# Mutating a minibinder against a helix-turn-helix regulator

The target was a helix-turn-helix transcriptional regulator from a Deltaproteobacteria bacterium.

Target sequence: MTAFEGVPPIHRLFGIRLIGLRHAAGLTQAALAAKAGLDPDDLARLEAGVGEPTIETVAVLAEALNVRPVELVRDDEDPAKILGDLLKRVSPEQRKEMIAAIEATLGARGKGKN

Starting binder: SEEFKKEVEETVEMYGKAIEFAINARKEAKEEIKNAESEEEREEAERAYLIAGSLLPDLENAIRIYLEAAREAENQ

Predicted complex (target, then binder):
């Protein structure tokens, strides 16, 4: 039952898809974990491709990200294509929220209030 | 084992490709900001720049977490 016993390619792509969809939703790891009711450390491991998500975990993540579960578990061929496609799908409203969240993260490494 | 080492190599390769994409996307977006001919083009390029830049820390952290877990599994 170790995280690396027979891990299929879906698990590696799941982590990359999860990272991409989370950024498209404008969420930090902590925010997504809270929204999905997950331990932040468990989310970080899932994004790293460590371990296999349960059906329930996929469902709560999909709901928190406002996507269908299939978007999290699809086995596409290329991680760059996955991230590229996700970056193009962000709605104008989600882009506005995402830009604000990203600017807070990138422009202020712990610096005061906005 | 050979299967374990192959799986680790493939996983690192996949995350490496994602990192390479994010680096190139950020570089391309930066050029598009400089060359934008409309406000719409500039805003889209600025969003791409920020998003690509935000992906890199998480992808690097994911590789670090994965490799740490892989080393723990190998020592067992």
């Amino acid at each position: 039952m170790t995280a690396f016993e027979g891990v299929p390619p879906i698990h590696r792509l799941f982590g990359i898809r999860l990272i991409g969809l989370r950024h498209a939703a404008g969420l930090t790891q902590a925010a997504l974990a809270a929204k999905a009711g997950l331990d932040p450390d468990d989310l970080a491991r899932l994004e790293a491709g460590v371990g296999e998500p349960t059906i329930e975990t996929v469902a709560v993540l999909a709901e928190a990200l406002n996507v269908r579960p299939v978007e999290l578990v699809r086995d596409d061929e290329d991680p760059a294509k996955i991230l590229g496609d996700l970056l193009k799908r962000v709605s104008p409203e989600q882009r506005k929220e995402m830009i604000a969240a990203i600017e807070a993260t990138l422009g202020a490494r712990g610096k005061g209030k906005n | 084992s050979e299967e374990f080492k192959k799986e680790v190599e493939e996983t690192v390769e996949m995350y490496g490709k994602a990192i390479e994409f994010a680096i190139n996307a950020r570089k391309e977006a930066k050029e598009e900001i400089k060359n934008a001919e409309s406000e719409e083009e500039r805003e889209e390029a600025e969003r791409a720049y920020l998003i690509a830049g935000s992906l890199l820390p998480d992808l690097e952290n994911a590789i670090r977490i994965y490799l740490e877990a892989a080393r723990e599994a190998e020592n067992q």

All structures and binding changes described here are computer predictions, not experimental observations.

## Design 1: S54L and L55F

S54L and L55F, in the binder's second helix, were predicted to be harmful compared with the starting design, the initial baseline. Leucine kept serine's contact with target I102 but lacked the hydroxyl that had hydrogen-bonded to target H23. F55 touched target H23 and L87, as L55 had, and added L83. The extra packing may not have repaid the lost bond.

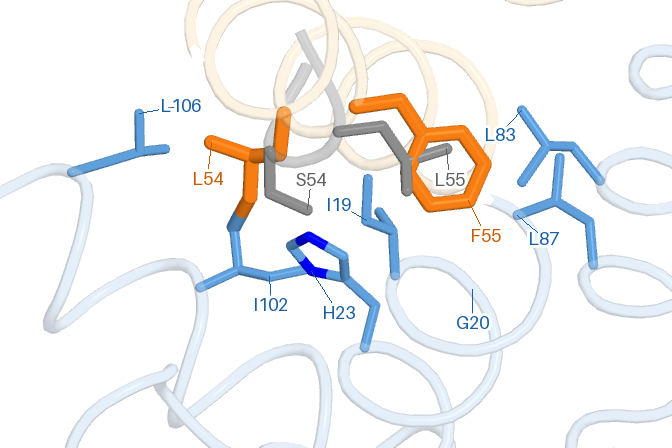
S54L and L55F near target H23, L83, L87 and I102, with old side chains gray, new ones orange and target residues blue. In every panel, a dashed line is a polar contact in that particular model; the description keeps to bonds found in a majority of the models.

## Design 2: E10R and L50A

E10R in the first helix and L50A in the second were expected to hurt, and the complex could not be modelled reliably. E10 had formed a salt bridge with target R12, which arginine would tend to repel. L50 had rested against target I99 and I102, a long reach for alanine.

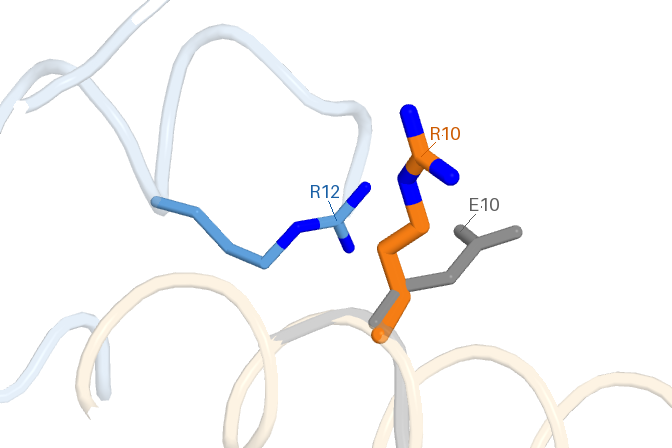
E10R beside target R12, overlaid on the baseline pose.

## Design 3: S54V and Y66W

With S54V and Y66W, both in the second helix, the design was far less likely to bind, by the model. Its placement was uncertain. Valine could not reproduce serine's hydrogen bond to target H23, and tryptophan may have fitted poorly where tyrosine had met target loop residue V50.

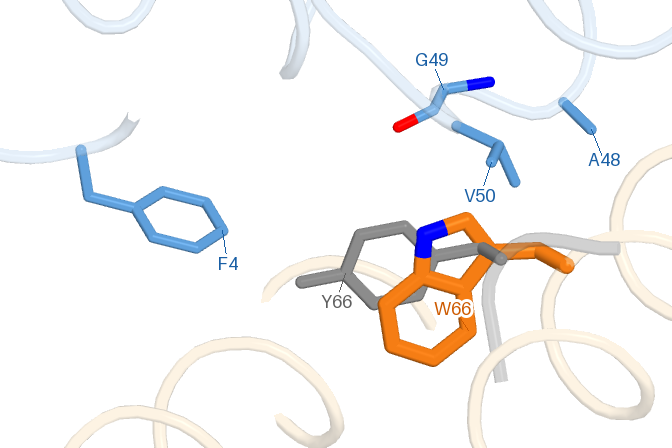
Y66W near target F4, A48, G49 and V50.

## Design 4: T11W and D58Y

T11W and D58Y were predicted to be very harmful, leaving no dependable binding arrangement. In the first helix, T11 had hydrogen-bonded to target R12. In the second, D58 had formed a salt bridge with target R22 and a hydrogen bond with H23. Large aromatic rings probably suited these compact polar sites badly.

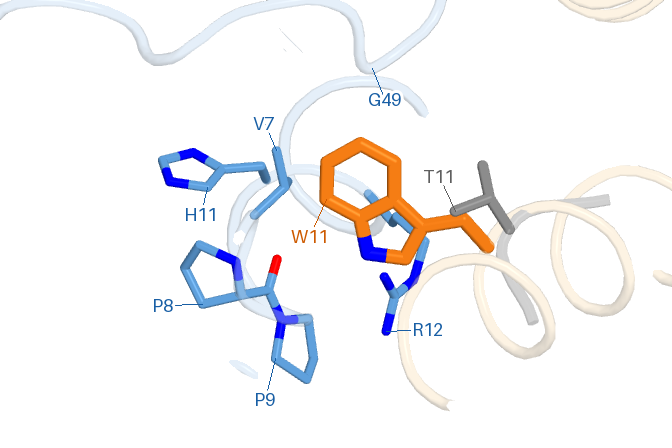
T11W near target H11, R12 and G49, overlaid on the baseline pose.

## Design 5: L50R and I51N

The second-helix pair L50R and I51N was expected to hurt greatly, and no clear pose emerged. L50 had lain against target I99 and I102, and I51 against target L87 and M98. Placing polar asparagine on that hydrophobic surface was a plausible cost, though arginine's share could not be separated.

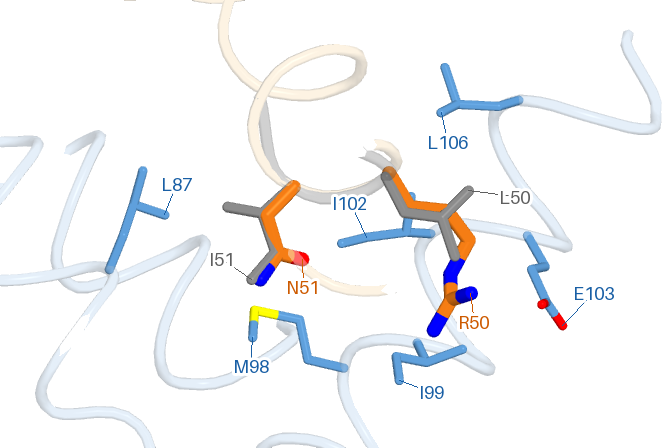
L50R and I51N near target L87, M98, I99 and I102, overlaid on the baseline pose.

## Design 6: I63K and A69S

I63K and A69S, late in the second helix, were predicted to be helpful, and this design became the baseline. Neither residue at position 63 touched the target consistently, and serine met target V50 as alanine had. Binder T11 and I65 actually lost some packing, so the contacts did not explain the gain.

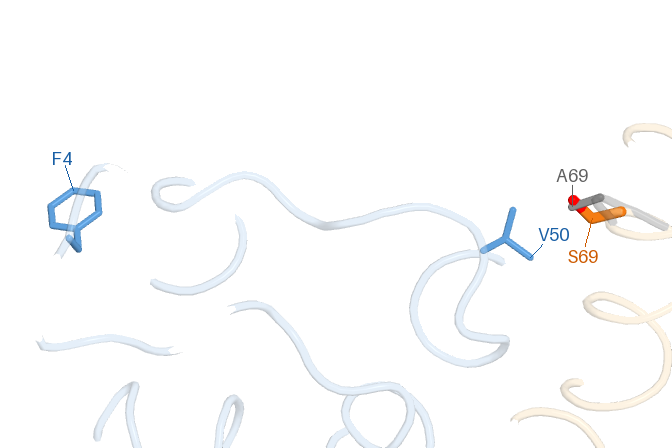
A69S near target F4 and V50.

## Design 7: G53V and D58W

The model rated a design carrying G53V and D58W much less likely to bind and could not place it with confidence. Both sites lay in the second helix, where G53 had made no lasting target contact. Tryptophan removed the charge that paired D58 with target R22, a loss shared with D58Y and a possible cause in both designs.

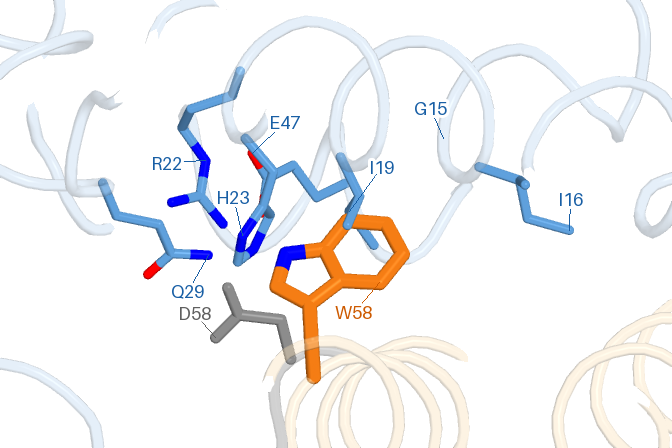
D58W near target I19, R22 and H23, overlaid on the baseline pose.

## Design 8: M14I and R47Q

M14I and R47Q were expected to help, and both were carried forward. In the first helix, isoleucine preserved methionine's contacts with target R12, L13 and P79. In the second, R47 had held its positive charge close to target R95. Neutral glutamine lay against R95 and also target I99. Relief of repulsion was a likely explanation, although neither mutation was tested alone.

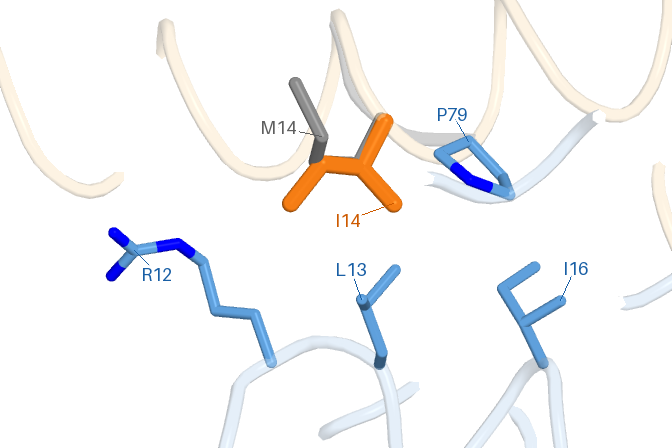
M14I among target R12, L13, I16 and P79.

## Design 9: Q47K and A62S

Combining Q47K and A62S in the second helix was predicted to be harmful. Lysine restored the positive charge and lost glutamine's contacts with target R95 and I99, consistent with repulsion. Serine still touched target A48, but brought a hydroxyl to what had been a nonpolar contact.

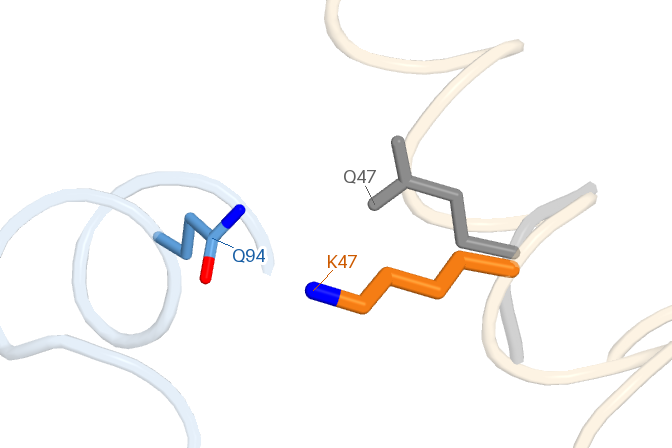
Q47K near target Q94, with the baseline binder overlaid on the new pose.

## Design 10: E7Q and E44R

E7Q and E44R were predicted to be harmless but no help, so the baseline stayed. In the first helix, Q7 only grazed target F4 and R12, giving up E7's salt bridge to R12. Position 44, in the second helix, made no consistent contact before or after. The E7 bridge therefore appeared dispensable.

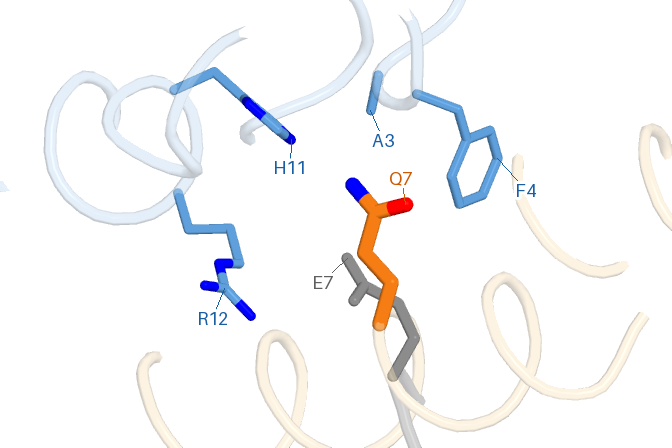
E7Q near target F4, H11 and R12.

## Design 11: T11Y and A18W

The first-helix mutations T11Y and A18W were expected to hurt severely, and the model found no convincing complex. T11 had rested against target R12, while A18 had only brushed target I16, P79 and L83. Those light contacts need not have meant room for tryptophan, and either ring could have crowded the interface.

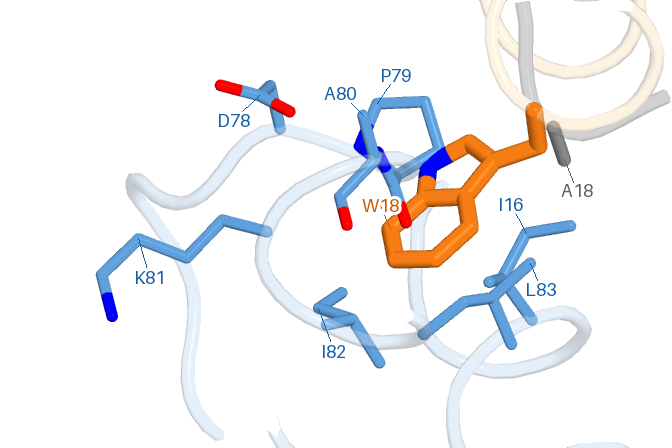
A18W near target I16, P79 and L83, overlaid on the baseline pose.

## Design 12: L50K and P57M

L50K and P57M, in the second helix, made binding more likely, by the model, and gave a new baseline. Lysine kept leucine's contact with target I99 and added a salt bridge to target E103, a natural use of its hydrocarbon stem and charged tip. The earlier L50R had also supplied positive charge, which cast suspicion on its partner, I51N.

M57 grazed target R109, whereas proline had made no stable contact. Removing proline may also have steadied the helix, so either mutation could have contributed.

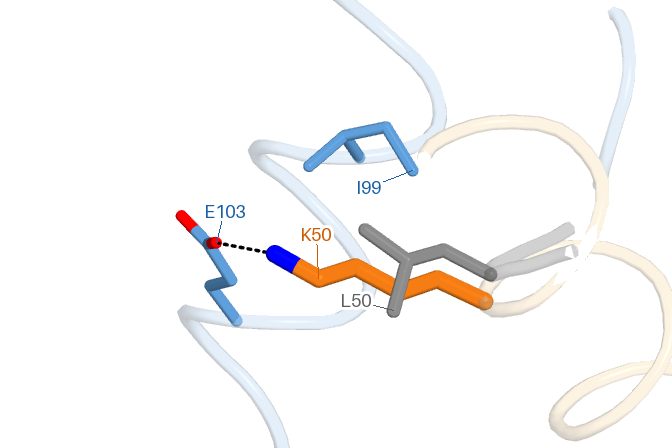
L50K beside target I99 and E103.

## Design 13: E10L and S69I

E10L and S69I were expected to hurt. In the first helix, leucine still touched target R12 but could not form glutamate's salt bridge. In the second, isoleucine kept serine's contact with target V50 and added F4 and R45. Broader packing did not rescue the design, perhaps because the charge pair mattered more.

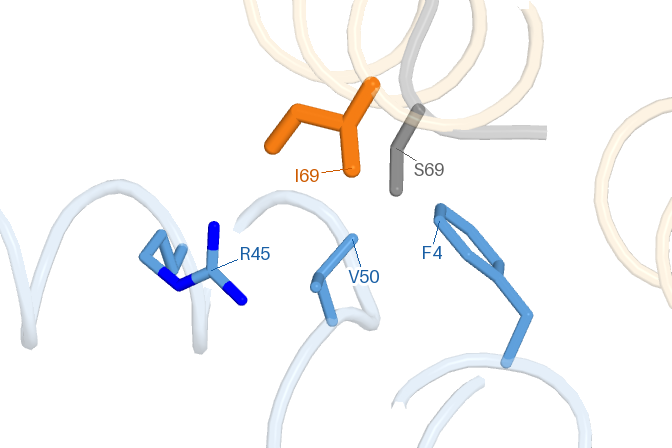
S69I near target F4, R45 and V50.

## Design 14: E3G and A62L

E3G and A62L together were predicted to be highly harmful, with no trustworthy pose. E3 had not engaged the target steadily, though glycine could have loosened the first helix. In the second helix, A62 had sat against target A48, where leucine was probably too bulky.

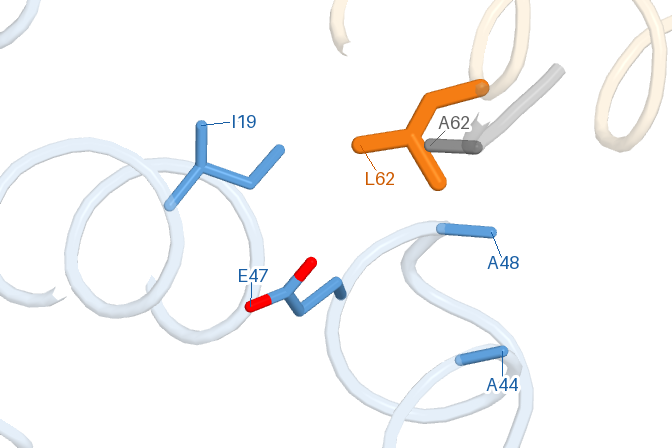
A62L near target I19, A44, E47 and A48.

## Design 15: E10K and A18V

With E10K and A18V in its first helix, the binder was less likely to bind, by the model. Lysine lost the salt bridge and scarcely reached target R12. Valine packed more fully than alanine against target I16, P79 and L83, but binder Y15 traded its hydrogen bonds to the backbone of target E47 and G49 for one to A48. The charge reversal or this rearrangement could have been responsible.

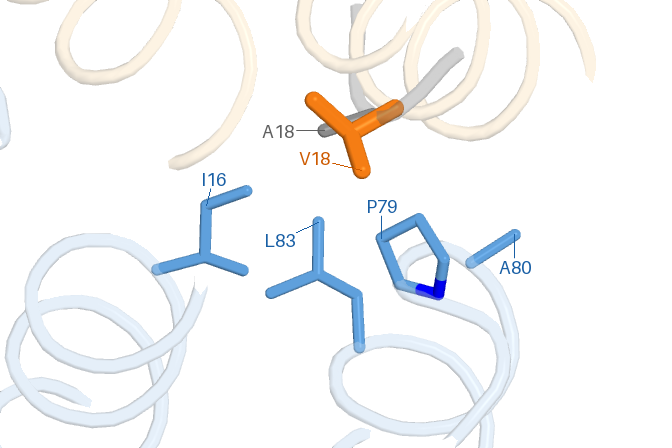
A18V near target I16, P79, A80 and L83.

## Design 16: Y15T and K50Y

Y15T and K50Y were predicted to be harmful. In the first helix, Y15 had packed against target I16 and A48 while hydrogen-bonding to the backbone of E47 and G49. The shorter threonine merely skimmed I16. In the second helix, tyrosine retained lysine's contact with target I99 but not its bridge to E103. Both mutations thus removed potentially useful polar interactions.

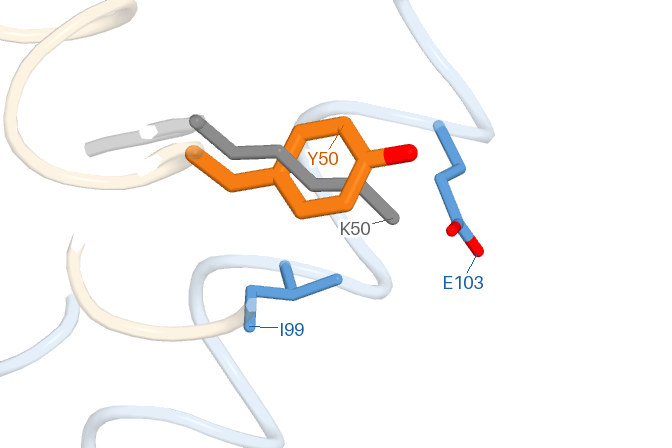
K50Y beside target I99 and E103.

## Design 17: A18P and S54P

A18P and S54P, which put a proline in each helix, were expected to hurt badly. P18 met only target P79, where alanine had also brushed I16 and L83. P54 lost serine's hydrogen bond to target H23 and its contact with I102. The binder shifted, and its I14 and K17 lost contact with target P79. Proline lacks the backbone NH that helices rely on, so distortion was a likely cause.

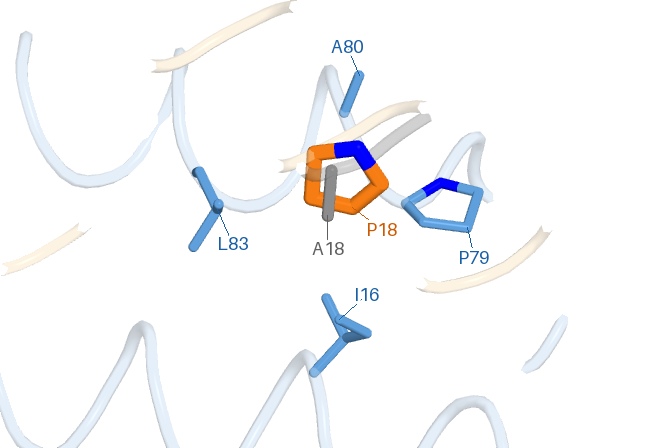
A18P near target I16, P79, A80 and L83.

## The resulting binder

Design 12 was the best overall, carrying M14I, R47Q, L50K, P57M, I63K and A69S. By the model, it was far more likely to bind than the starting design, and its interface was predicted with confidence.

Final binder: SEEFKKEVEETVEIYGKAIEFAINARKEAKEEIKNAESEEEREEAEQAYKIAGSLLMDLENAKRIYLESAREAENQ

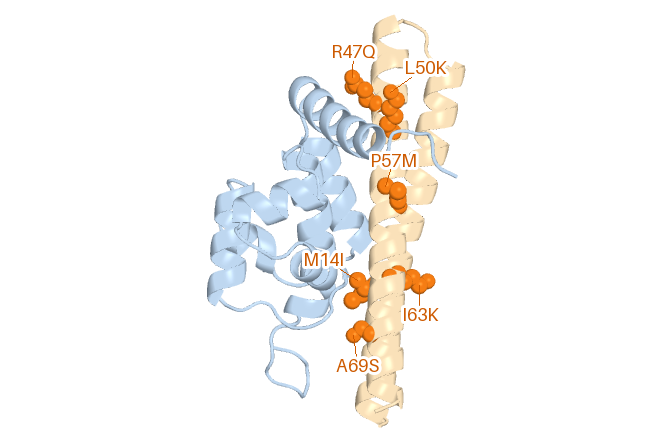
The final complex, with the target pale blue, the binder pale orange and side chains that differ from the start shown as orange spheres.

## What the predictions favored

Because mutations came in pairs, preferences at single positions remained inferences. The predicted interface rested on hydrophobic binder residues: I14 against target L13 and P79, F21 against A80, L83, G84 and L87, and I51 against M98 and I99. Binder Y15 combined packing with hydrogen bonds to the target backbone, while binder Y66 and a small residue at 69 met target V50.

Around these contacts, the predictions favored matched charges: acidic binder residues at 10 and 58 facing target R12 and R22, lysine at 50 facing target E103, and neutral glutamine at 47 near target R95. At binder position 54 they favored serine, which hydrogen-bonded to target H23.

They argued against positive charge at binder positions 10 and 47, bulky side chains at 11, 18, 58 and 62, a polar residue at 51, and proline within the helices. Added packing did not appear to make up for losing a well-placed salt bridge or hydrogen bond.